Point mutations in a nanobody against a bacterial adenosyltransferase domain

A proline on a β-strand, near several arginines, marked the site examined on the target, a bacterial S-adenosyl-L-methionine hydroxide adenosyltransferase C-terminal domain-containing protein. The binder was a 112-residue nanobody. All complexes were computer models, and all binding outcomes were predictions drawn from them, not measurements.

Target sequence: MHWSSVREAHGAVAGTVLHVDRFGNLVTSIRAEAFESFGAVSVRLAGRALPFVGTYGDLTPGQAGALVGGSGRLEIAVREGSAAARLRARRGTPVVVSRSSPVRRVRRRP

Starting nanobody: EVQLVESGGGLVQAGGSLRLSCVASGITLSDILLAWYRQPPGNERDWVATIHGSDTYEADSVKGRFTVSRDNAKNTLYLQMNSLEPEDTATYYCWDWLDDIWGQGTLVTVSS

Modelled complex:
Amino acid sequence: MHWSSVREAHGAVAGTVLHVDRFGNLVTSIRAEAFESFGAVSVRLAGRALPFVGTYGDLTPGQAGALVGGSGRLEIAVREGSAAARLRARRGTPVVVSRSSPVRRVRRRP
Amino acid sequence: EVQLVESGGGLVQAGGSLRLSCVASGITLSDILLAWYRQPPGNERDWVATIHGSDTYEADSVKGRFTVSRDNAKNTLYLQMNSLEPEDTATYYCWDWLDDIWGQGTLVTVSS
């Protein structure tokens, strides 16, 4: 795990894909603790929005989504498929978790 | 205010090279997550390359041909593009994905 692969800012946590597991899931550098205080979250992989779900079973077959896996990290999966293949993603692909917002807001640094 | 400004795009023949620059103002680019994206005509933005600290990553379609780098003294992100192909034609953007700030883009056209 690369020490500097996760950054936090107001309402967002950014990281990268660390590796692809044997099922084709994308295991990211973002630990669940980094966003547990966010409440509802939005997840983007390489800019693409994905639903955040509680378990793999919450996805429909072929659906891509993000969840906290057994590793304690944000993972991205496709139910009955390979997230790496479907989303054309690999080690180093950027990922962001943000607080969900029903309206767009101007983002600023403190 | 934070701004990212890309430059260095233009018309180039297949097999040629270009170096893109992304100059930041209002923010220091040291140790933040930065990426290059591109938007081919009529398509969505695609990831090209990421730099984080000293680590770099490239999309498979450009691996071995494109190199991302950063000059902290000039607050500038670079994309060196070699062995260009017509499929590389796109508007290229730099992105600070933690702050969700994009540049306005620089157009690269690769002719055959």
């Amino acid at each position: 795990m690369h020490w500097s692969s996760v950054r936090e800012a107001h309402g967002a946590v950014a990281g990268t894909v660390l590796h692809v597991d044997r099922f084709g899931n994308l295991v990211t550098s973002i630990r669940a603790e980094a966003f547990e205080s966010f409440g509802a979250v939005s997840v983007r992989l390489a800019g693409r929005a994905l639903p955040f779900v509680g378990t793999y079973g919450d996805l429909t077959p072929g659906q891509a989504g993000a969840l906290v896996g057994g590793s304690g990290r944000l993972e991205i999966a496709v139910r009955e498929g390979s997230a790496a293949a479907r989303l054309r993603a690999r080690r180093g692909t950027p990922v962001v978790v943000s607080r969900s917002s029903p309206v767009r807001r101007v983002r600023r640094r403190p | 205010e934070v701004q990212l400004v890309e430059s260095g795009g233009g018309l180039v023949q297949a097999g040629g090279s270009l170096r893109l620059s992304c100059v930041a103002s209002g923010i220091t680019l040291s140790d933040i997550l930065l990426a290059w994206y591109r938007q081919p005509p009529g398509n969505e933005r695609d990831w090209v390359a990421t730099i984080h600290g000293s680590d770099t990553y490239e999309a498979d379609s450009v691996k071995g041909r494109f190199t991302v780098s950063r000059d902290n003294a000039k607050n500038t992100l670079y994309l060196q593009m070699n062995s260009l192909e017509p499929e590389d034609t796109a508007t290229y953007y730099c992105w600070d994905w933690l702050d969700d700030i994009w540049g306005q883009g620089t157009l690269v056209t690769v002719s055959s």

Residues were numbered sequentially along each chain, not by an antibody scheme. Each design made one nanobody mutation in the reference, the best design up to that point, and was compared with it.

The first design, Asp55→Thr, changed a CDR2 residue that only grazed target His2. The mutation was predicted to be deleterious. No reliable binding pose emerged, which so marginal a contact did not explain.

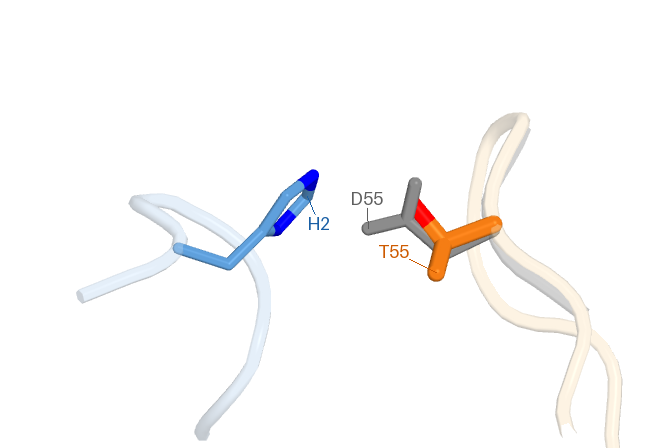
Asp55→Thr, overlaid on the earlier pose near target His2, with the old side chain gray, the new one orange and target residues blue. These views use one predicted model apiece and draw its polar contacts as dashes; the text follows the consensus of the predictions, so the two can differ.

Trp97→Thr replaced a large CDR3 ring that lay against target Ala14, Thr16, Pro94 and Val96. Predicted affinity increased, and this design became the reference. Threonine touched only Pro94, but the pose shifted: binder Leu33 reached target Thr16 and binder Trp47 reached target Arg90, while binder Glu58 lost its backbone hydrogen bond to Arg90. Removing the bulky ring may have let the surrounding surface seat better.

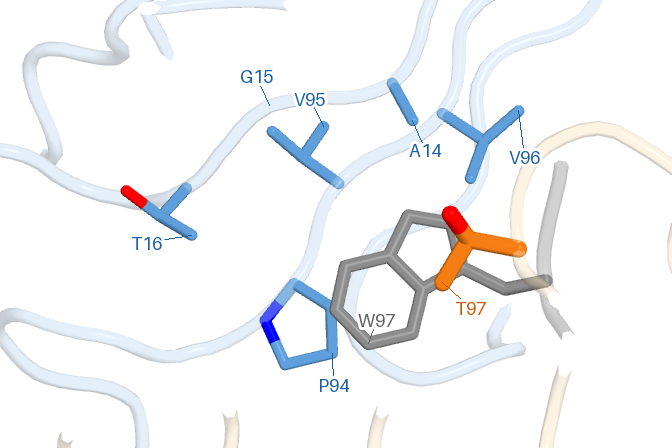
Trp97→Thr beside target Ala14, Thr16, Pro94 and Val96.

Asp99→Glu lengthened a CDR3 side chain that packed against target Arg7, formed a salt bridge with it and hydrogen-bonded to target His10. The design ranked worse. Glutamate kept both polar interactions, but packed against His10 instead of Arg7 as the pose moved. Charge alone was apparently insufficient, and the extra methylene may have spoiled the spacing.

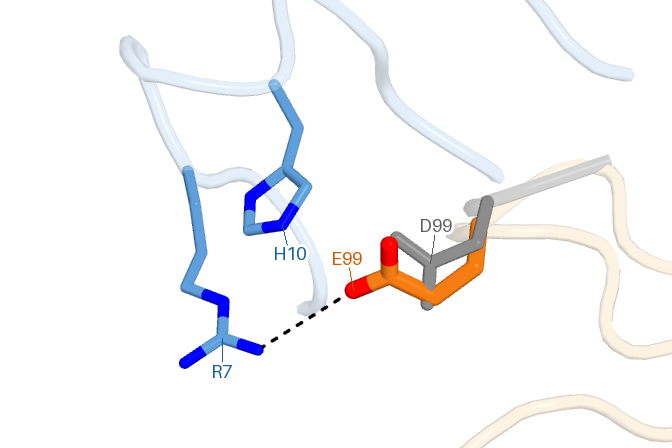
Asp99→Glu with target Arg7 and His10.

The same substitution one position along, Asp100→Glu, altered a residue that rested against target Arg44 in a salt bridge. It was predicted to be damaging, and the model could not place the nanobody with confidence. Since the charge was unchanged, the pairing probably depended on the shorter reach of aspartate.

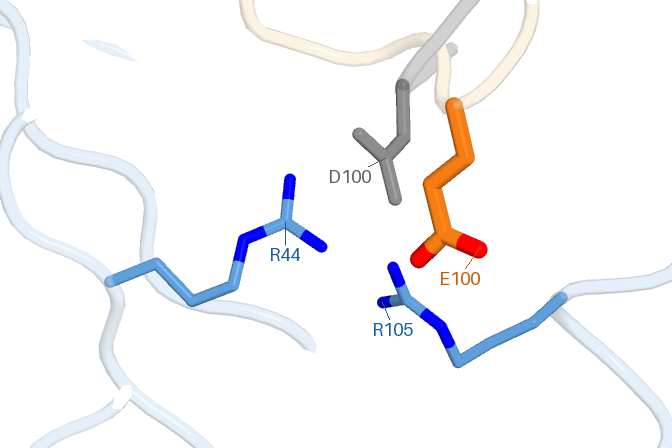
Asp100→Glu, overlaid on the earlier pose near target Arg44 and Arg105.

Asp99→Tyr put an aromatic ring in place of the carboxylate that engaged target Arg7 and His10. Predicted affinity decreased. Tyrosine leaned on His10 but made neither the salt bridge nor the hydrogen bond. Like glutamate, it no longer packed against Arg7, suggesting that a short acid fitted best between these two target residues.

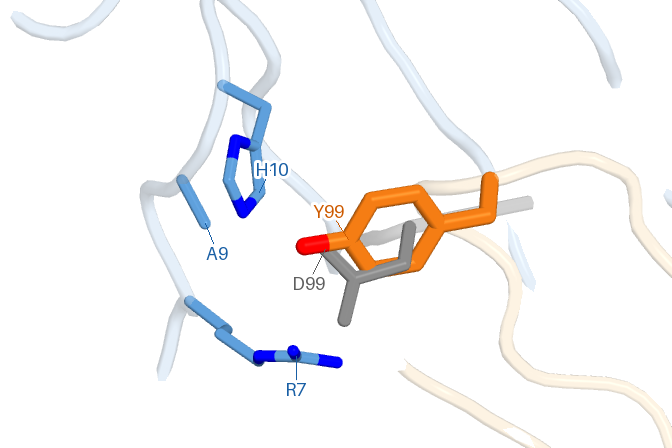
Asp99→Tyr with target Arg7, Ala9 and His10.

In CDR2, His52→Arg replaced a ring that contacted target Trp3 and Ser4 and hydrogen-bonded to target Ser5. This was predicted to be strongly deleterious, and no dependable pose was found. A long, positive side chain may have been hard to accommodate against this segment, which also carried target Arg7.

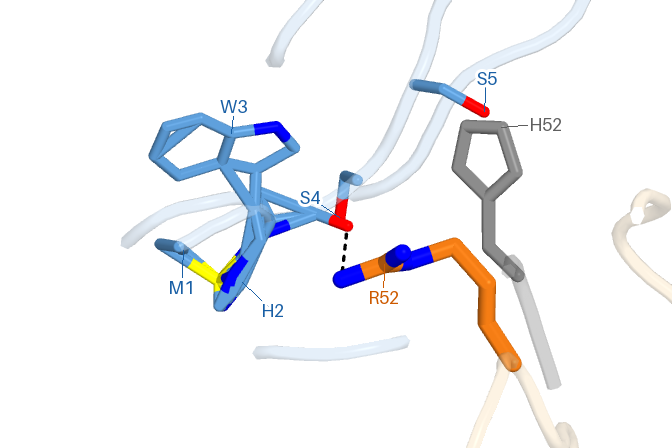
His52→Arg beside target Met1 through Ser5.

Tyr57→Gly removed a CDR2 side chain that lay on target Arg91 and Gly92. The design ranked far worse and lacked a well-defined pose. A target glycine leaves its backbone exposed for a flat ring to cover, and losing that cover was a likely cause.

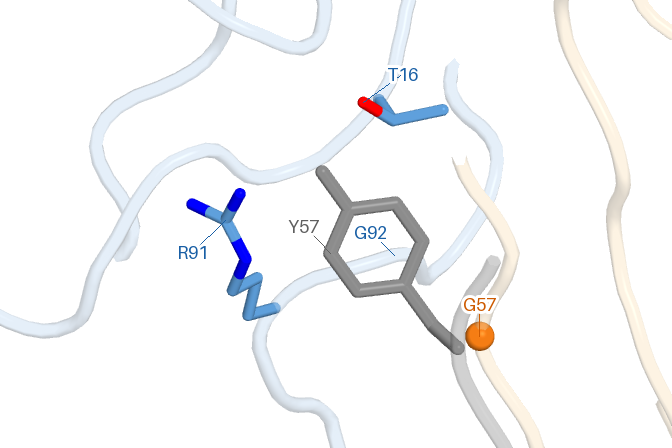
Tyr57→Gly near target Thr16, Arg91 and Gly92.

Gly53→Met added a side chain at a CDR2 position with no consistent target contact. The mutation was predicted to be neutral and was not retained. Methionine reached target His2, and binder Glu58 regained its backbone hydrogen bond to target Arg90. Contact with a possibly mobile chain end seemed to be worth little.

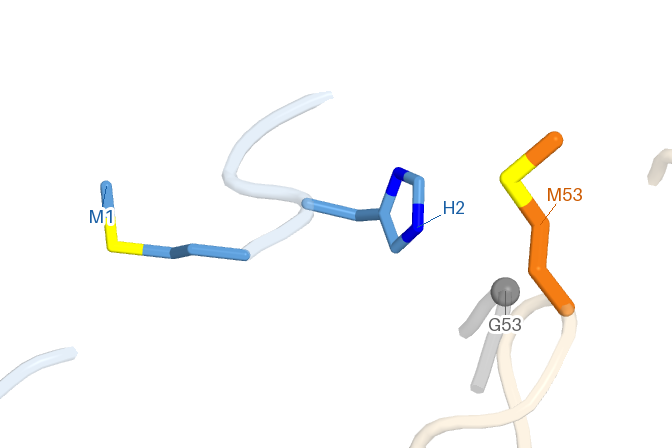
Gly53→Met beside target Met1 and His2.

Tyr57→Leu exchanged the ring over target Arg91 and Gly92 for a branched aliphatic group. Predicted affinity decreased sharply, again without a trustworthy pose. Together with the glycine result, this suggested that hydrophobicity was not enough and that the flat shape or reach of tyrosine mattered.

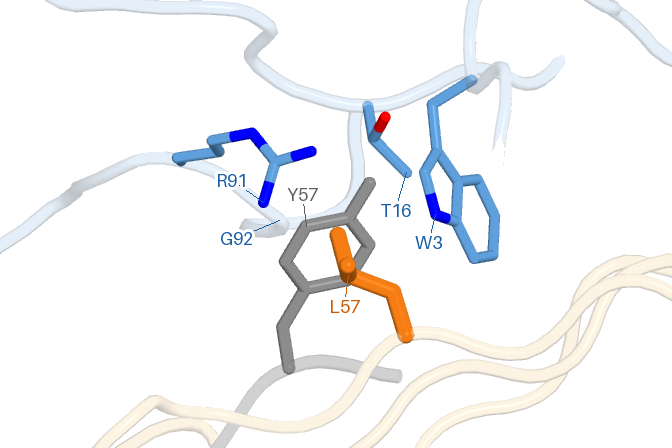
Tyr57→Leu near target Trp3, Thr16, Arg91 and Gly92.

His52→Leu substituted a nonpolar side chain for the histidine that contacted target Trp3, Ser4 and Ser5. The design ranked worse. Leucine settled against target Ser5 and Arg7 in a shifted pose, and binder Asp99 lost its salt bridge to Arg7. The new packing probably failed to repay that loss and the missing hydrogen bond to Ser5.

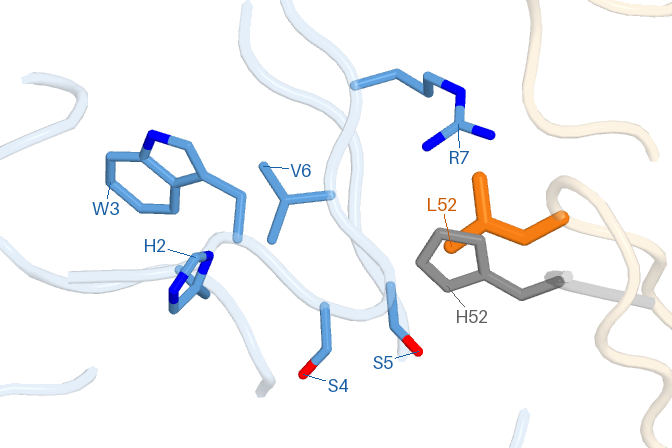
His52→Leu alongside target His2 through Arg7.

Thr50→Phe changed a CDR2 residue that hydrogen-bonded to the backbone of target Gly92. It was predicted to be severely damaging, and the binding pose was left uncertain. Phenylalanine has no hydroxyl to make that bond, and its ring may have been too large for so close an approach.

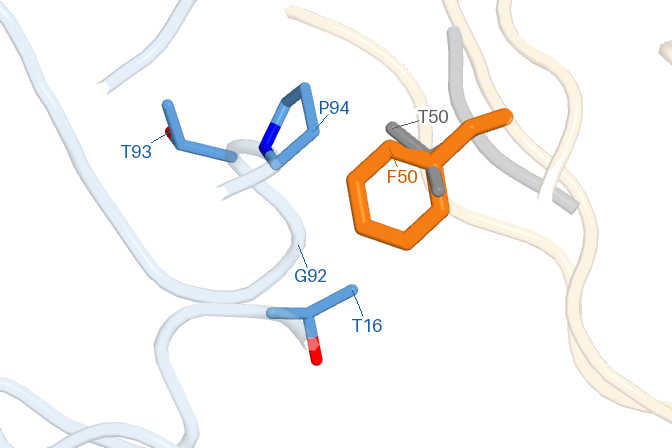
Thr50→Phe, overlaid on the earlier pose near target Thr16, Gly92, Thr93 and Pro94.

In CDR1, Ile32→Gly removed a side chain that only brushed target Ser5 and Arg7. The mutation was predicted to be beneficial and joined Thr97 in the reference. Glycine made no persistent target contact, so contacts did not account for the gain, although relief of crowding or a more flexible loop could have contributed.

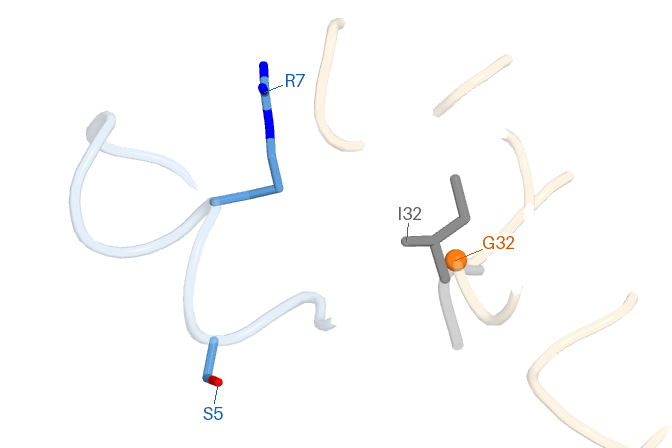
Ile32→Gly near target Ser5 and Arg7.

His52→Ile was made in this new reference, where the histidine no longer held any steady contact with the target. Predicted affinity increased, and the mutation was carried forward. Isoleucine packed along target Ser5, Val6 and Arg7, and binder Asp99 regained its hydrogen bond to target His10. Unlike the earlier leucine, it reached Val6 and displaced no established histidine contacts. Either its β-branched shape or the Gly32 background could therefore have made the difference.

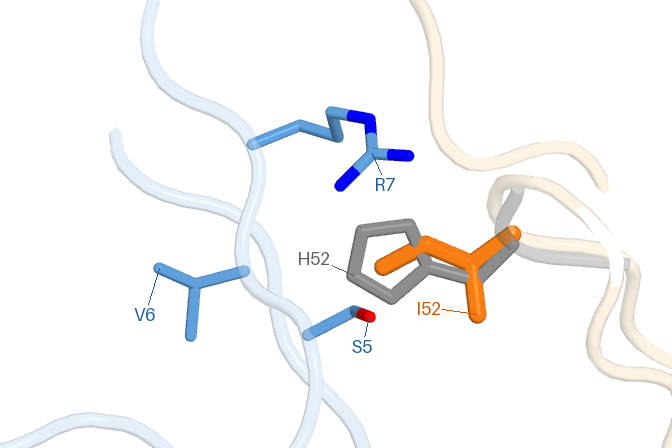
His52→Ile with target Ser5, Val6 and Arg7, the earlier binder overlaid on the new pose.

Asp31→Tyr enlarged a CDR1 residue that made only glancing contact with target Arg7. It was predicted to be tolerated, with no clear gain, and the reference was unchanged. Tyr31 packed against Arg7, formed a backbone hydrogen bond with it and bonded to the backbone of target Glu8. These additions may have been offset by removing a negative charge near the arginine.

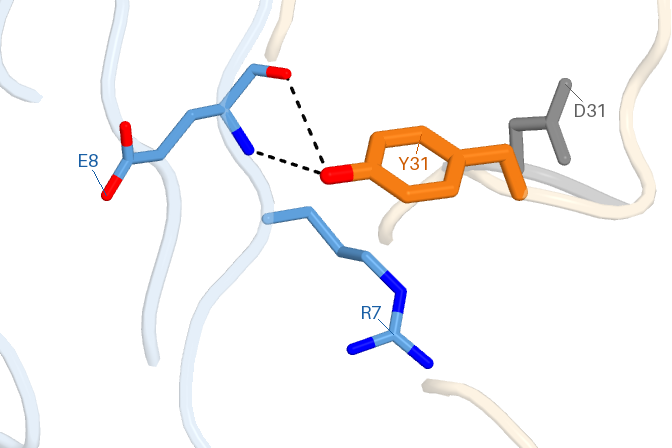
Asp31→Tyr with target Arg7 and Glu8.

Leu98→Glu introduced a charge at a CDR3 position nestled among target Arg7, Glu8, Ala12, Val13 and Ala14. The design ranked far worse, and no convincing pose was obtained. Burying a carboxylate against a largely nonpolar patch, close to Glu8, was probably costly.

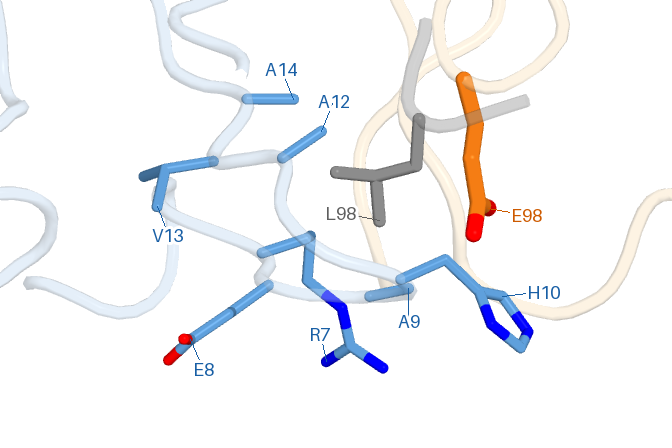
Leu98→Glu among target Arg7 through His10 and Ala12 through Ala14.

Leu98→Val shortened the side chain filling that same patch while keeping it nonpolar. Predicted affinity decreased steeply. Valine touched target Arg7, Ala9 and Ala14 but no longer Glu8, Ala12 or Val13. Elsewhere, binder Leu33, Trp47 and Ile52 lost contact with target Pro94, Arg90 and Val6, respectively. The position thus appeared to need both the nonpolar character and the length of leucine.

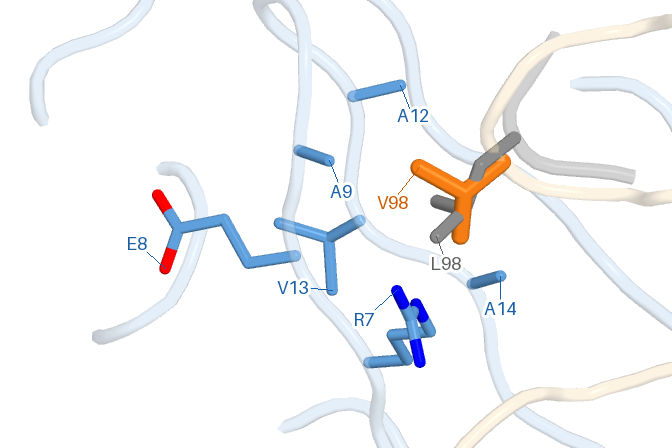
Leu98→Val among target Arg7, Glu8, Ala9 and Ala12 through Ala14.

The best design overall combined Ile32→Gly, His52→Ile and Trp97→Thr. It ranked far better than the starting nanobody, and its interface was predicted with confidence.

Final nanobody: EVQLVESGGGLVQAGGSLRLSCVASGITLSDGLLAWYRQPPGNERDWVATIIGSDTYEADSVKGRFTVSRDNAKNTLYLQMNSLEPEDTATYYCWDTLDDIWGQGTLVTVSS

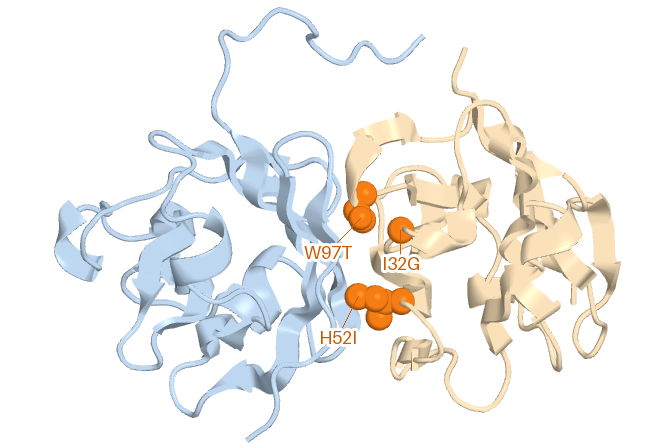
The final complex, with the target pale blue, the binder pale orange and side chains differing from the start shown as orange spheres.

For this target, the predictions favored a nonpolar center with closely fitted polar contacts around it. Binder Leu98 filled the patch between target Arg7 and Ala14, while binder Leu33, Tyr37, Trp47 and Trp95, none of which was mutated, surrounded target Pro94. Target Gly92 was best served by a small hydrogen-bonding threonine at binder position 50 and a flat tyrosine at 57. Short acids were preferred at binder positions 99 and 100, which ended with a hydrogen bond to target His10 and a salt bridge to target Arg44, respectively. Binder Glu44 and Asp46, also unmutated, paired with target Arg48 and Arg88.

The predictions also favored small residues at binder positions 32 and 97 and, with Gly32 present, isoleucine at 52. They argued against shortening or charging Leu98, enlarging either aspartate or Thr50, removing the Tyr57 ring, and placing arginine at 52 or threonine at 55. Extra contacts from positions 31 and 53 brought no predicted benefit.